# Reading the interface between a minibinder and Aln2

A histidine sits on a strand of Aln2, a Streptomyces protein, in a site it shares with an alanine-rich helix and several arginines. This site is the target of a 78-residue helical minibinder. All structures and binding effects described here come from computation, not measurement.

Target sequence: MTTDETTTTDATTITDATTIADATTRNAPKLPSPELYVEVTQFYARQMHRMDGDDFGGFAATFVAGAEFRLAGGTVLTGPEAIEAGARAAAGRFDGAQPRHWFDMMTVEEADDGTVSTSYYATVTVTSAQGAVLVEPTCFVRDTLVRVSGVLRSRSRVIERDDLVVRARTQG

Starting binder: KIKSTELVDAFLKLLKKNMPGEYDPFEVLEIFALFIQALEEIKGEKFDSSKPIKVTDKELEKAFKKAAKRFKEKEKKL

Mutations are always in the binder. Each mutant is built from and compared with the reference, the best design so far.

## The start of helix 2

Problem: Is P25E a predicted gain, loss or neutral change for binding?

Solution: A large gain. Proline rests against target A90, R93, F94 and E136. Glutamate forms a salt bridge with R93, a hydrogen bond to target H101 and a backbone hydrogen bond to E136. These probably outweigh the nearby negative charge of E136. This mutant becomes the reference.

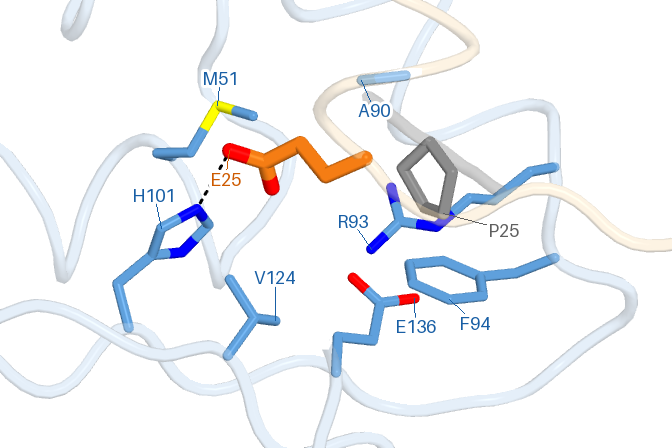
P25E near target R93, H101 and E136, with the old side chain gray, the new one orange and target residues blue. Each close-up shows one of several predicted models, with close polar atoms joined by dashes; the text follows the consensus of the predictions, so the two can differ.

Problem: May I ask whether E25K is bad news for predicted binding?

Solution: Yes, very bad news. Lysine keeps hydrogen bonds to target H101 and E136 but loses the R93 salt bridge, suggesting that the sign of the charge matters here.

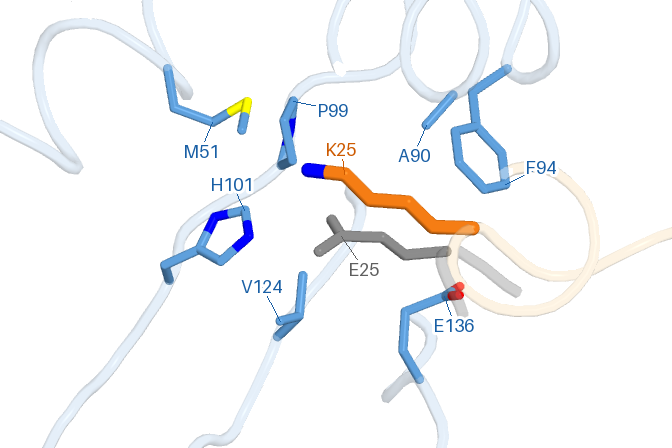
E25K among target A90, F94, H101 and E136.

## Helix 1 and its neighbor

Problem: How does T5W+L12E affect the computed favorability of binding?

Solution: It goes down. In helix 1, T5 leans on target R88 and L12 on target G92. Tryptophan finds no lasting partner, and glutamate only grazes the target helix. Either lost contact could be responsible.

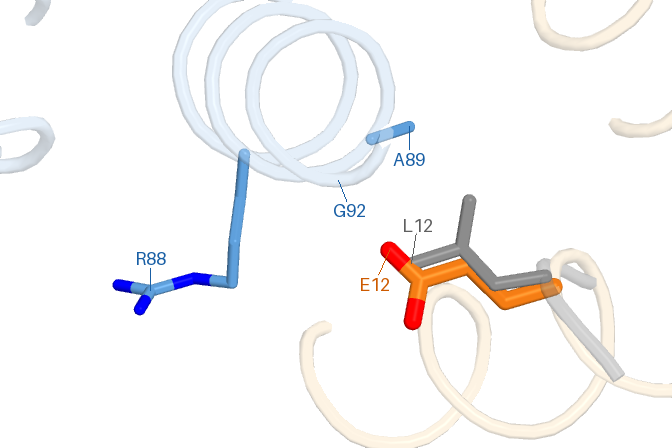
L12E beside target R88, A89 and G92.

Problem: What is your call on E25M: keep, cut or indifferent?

Solution: Cut; predicted binding worsens. Methionine lies against target F94, V124 and E136, but this packing apparently cannot replace glutamate's polar bonds to R93 and H101.

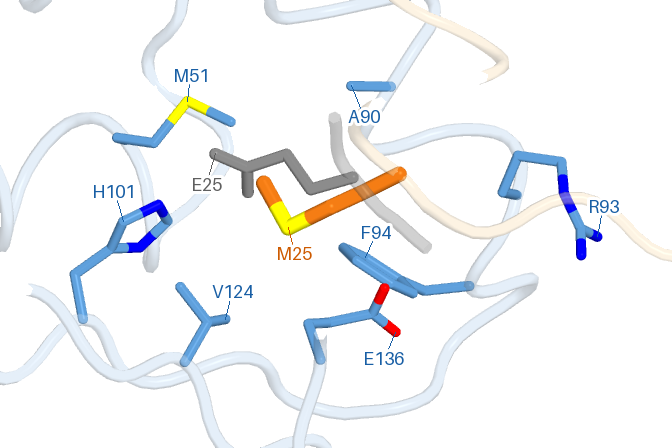
E25M among target R93, F94, H101 and V124.

## The binder's tail

Problem: Would you expect L78Q to bind more tightly or more loosely than the reference?

Solution: Neither; it is predicted to bind about as well. The terminal residue touches target L164 as either leucine or glutamine, so this contact seems not to require a hydrophobic side chain. The reference keeps L78.

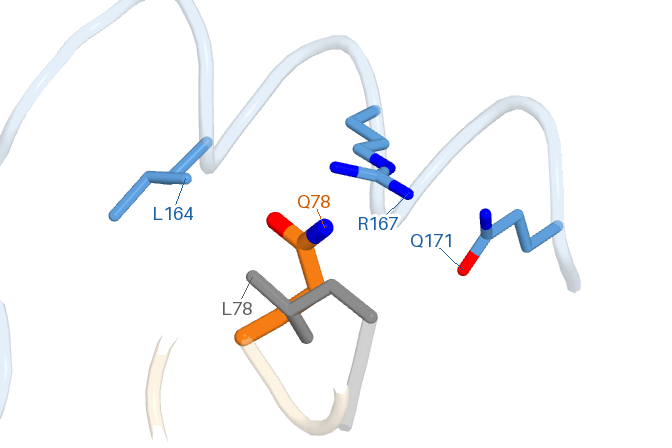
L78Q near target L164, R167 and Q171, with the old binder overlaid on the new pose.

## Along helices 1 and 2

Problem: Label S4Y+E25V as a predicted gain, loss or neutral change.

Solution: A large loss. In helix 1, serine only brushes target A85, while tyrosine settles against A82 and A85. Valine still touches target R93 and E136, but cannot form the salt bridge or the H101 hydrogen bond. The other results at position 25 point to valine, although neither mutation is tested alone.

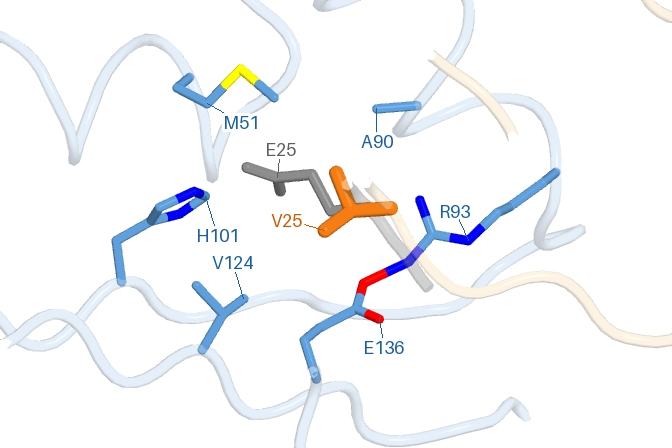
E25V beside target R93, H101 and E136.

Problem: Does F26Y+A33F spell bad news for binding?

Solution: Yes, predicted binding weakens. On helix 2, tyrosine retains phenylalanine's contacts with target C139, I159 and R161 and adds L71. Position 33 keeps target T75 and L77 and now reaches A82 and G86, while binder L34 loses T75. Crowding is possible, but the contacts do not clearly explain the result.

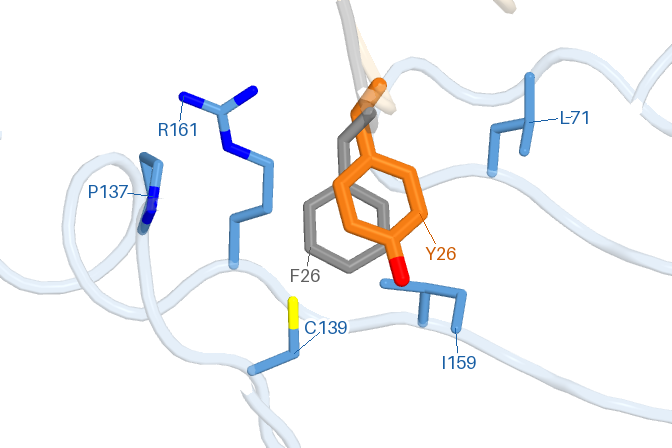
F26Y among target L71, C139, I159 and R161.

Problem: What does Q37E do to the modelled favorability of binding?

Solution: It is essentially unaffected. This helix 2 glutamine only skims target T75, and glutamate has no consistent contact, so little seems to be at stake. Q37 stays.

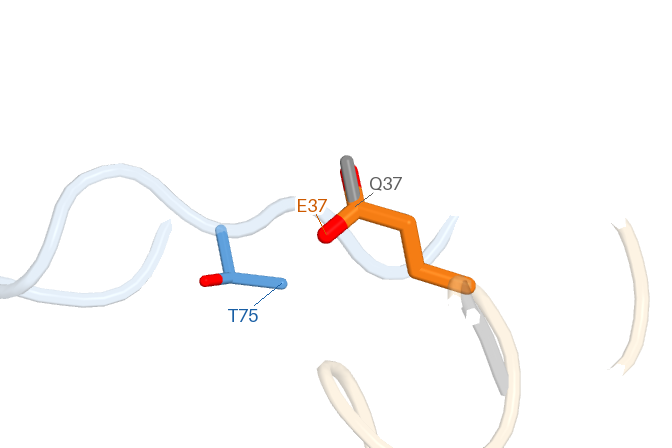
Q37E near target T75.

Problem: Keep, cut or indifferent: where does E25R belong?

Solution: Cut; predicted binding worsens sharply. Arginine meets target F94 and forms a salt bridge with E136, but gives up R93 and H101. As with lysine, a positive charge seems poorly suited to a spot beside R93.

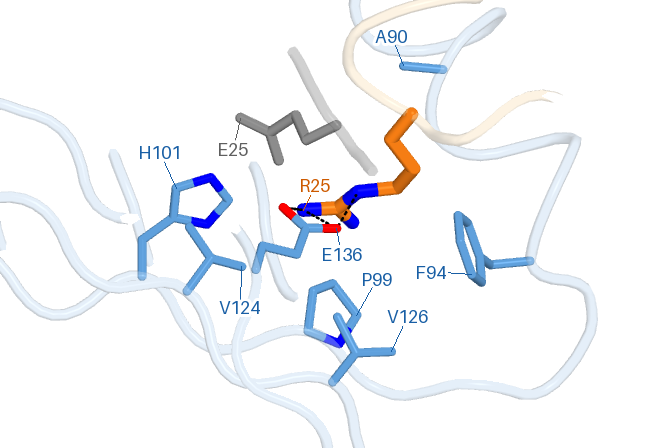
E25R among target F94, H101 and E136.

Problem: Could you tell me whether F32M binds more tightly or more loosely than the reference?

Solution: More tightly, by prediction. Midway along helix 2, phenylalanine covers target A85, G86 and A89. Methionine keeps both alanines, and binder I36 gains contact with target A82, although binder E30 loses its hydrogen bond to the target's G73 backbone. A slimmer, flexible side chain may let the helices fit together better. F32M is carried forward.

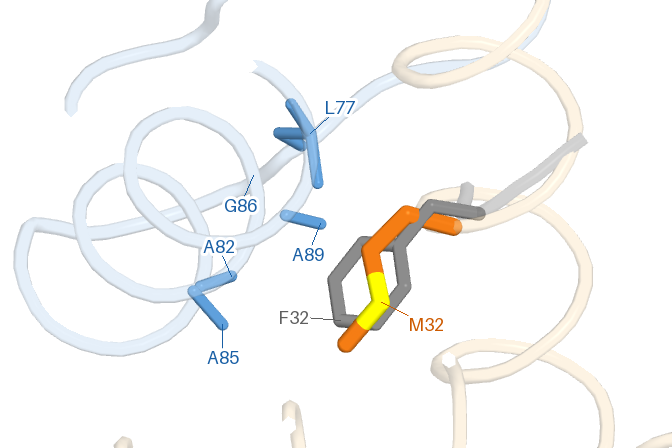
F32M facing target A82, A85, G86 and A89.

## Helix 2 and its flanking loops

Problem: Would you class F26D+S49L as a predicted gain, loss or neutral change?

Solution: A gain. F26 lies against target P137, C139, I159 and R161; aspartate instead forms a salt bridge with R161 and a hydrogen bond to the A72 backbone. In the loop after helix 2, leucine trades serine's backbone hydrogen bond to target E81 for packing against E81 and A82. Binder E25 loses its salt bridge but still touches target R93 and bonds to H101. Neither mutation can be credited alone, and both join the reference.

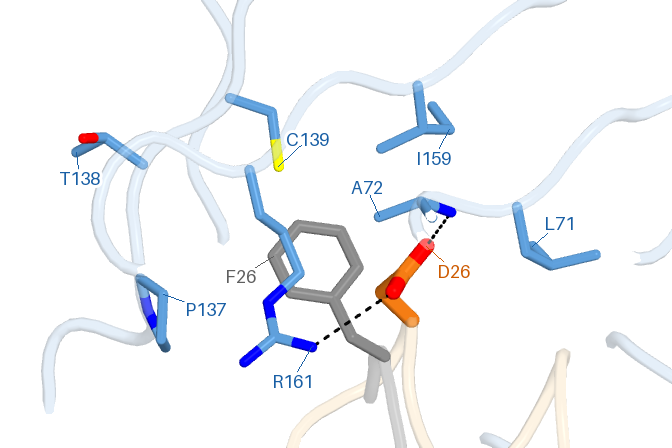
F26D near target A72, P137 and R161.

Problem: If you don't mind, is E25P bad news in this reference?

Solution: Yes, predicted binding is far weaker. Proline touches target R93 but loses the bonds to H101 and E136, and the binder shifts. It has neither a polar side chain nor a backbone NH, which plausibly explains both missing bonds.

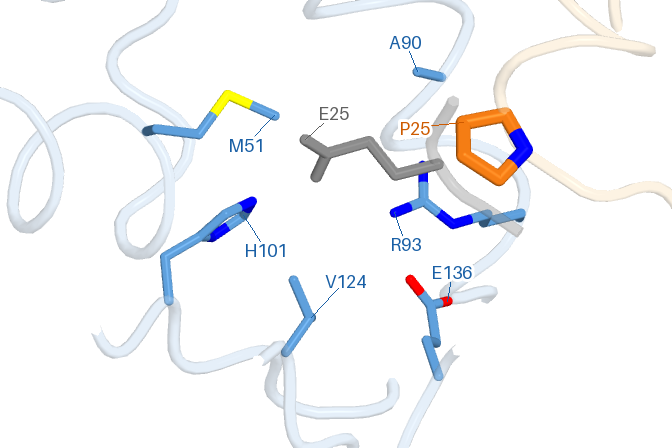
E25P beside target R93, H101 and E136.

Problem: How does the computed favorability of binding respond to L34Y?

Solution: It falls. Leucine sits against target T75, which tyrosine hardly touches, and binder E27 loses its salt bridge with target R161. The larger ring may fit poorly against this strand.

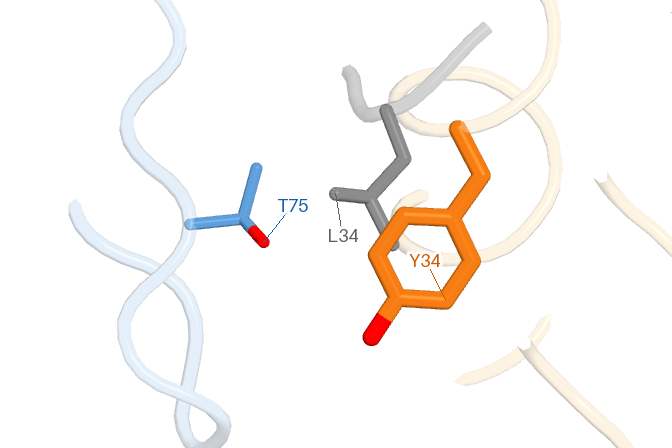
L34Y next to target T75.

Problem: Give me a call on E25A+I36V: keep, cut or indifferent?

Solution: Cut; modelled binding worsens. Alanine retains target R93 but loses H101 and E136, and the binder changes position. Valine gives up isoleucine's faint contacts with target L77, A82 and A85. The missing glutamate is the likelier cause, though the pair is not separated.

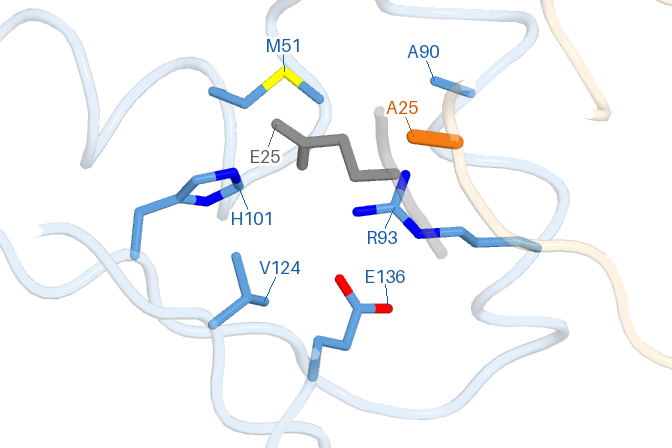
E25A near target R93, H101 and E136.

Problem: Kindly tell me, does D24S+Q37E tighten or loosen binding?

Solution: Neither; predicted binding is about the same. In the loop before helix 2, serine keeps aspartate's contacts with target E136 and P137 but drops its R161 salt bridge. Q37 now bonds to the target's V76 backbone, and glutamate loses that bond. The contacts do not explain why these losses cost so little. The reference stays.

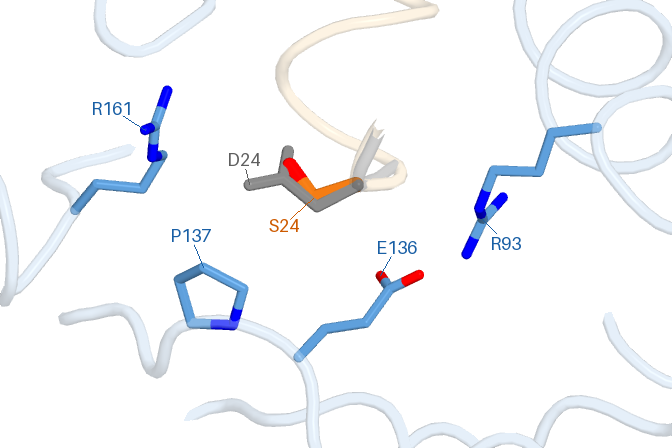
D24S among target R93, E136, P137 and R161.

## What Aln2 wants from a binder

The best design is P25E+F26D+F32M+S49L, predicted to bind far better than the start, with a confidently modelled interface.

Final binder: KIKSTELVDAFLKLLKKNMPGEYDEDEVLEIMALFIQALEEIKGEKFDLSKPIKVTDKELEKAFKKAAKRFKEKEKKL

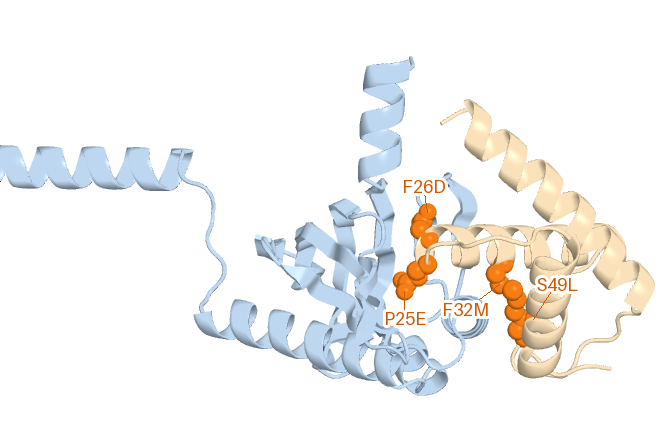
The final complex, with the target pale blue, the binder pale orange and side chains that differ from the start as orange spheres.

The predictions favor an interface carried by helix 2, above all by glutamate at binder position 25, facing target H101 and R93. They also favor methionine over phenylalanine at 32, against the alanine-rich helix, and the combination of aspartate at 26, near target R161, with leucine at 49. Binder V28, L29, A33 and L34 supply nonpolar packing, E30 bonds to the target backbone from G73 to T75, and T5, V8, F11 and L12 rest on the target helix.

The predictions argue against replacing E25, especially with a positive residue or proline, and against L34Y, F26Y+A33F and T5W+L12E. They are largely indifferent to the polar replacements tried at binder positions 24, 37 and 78.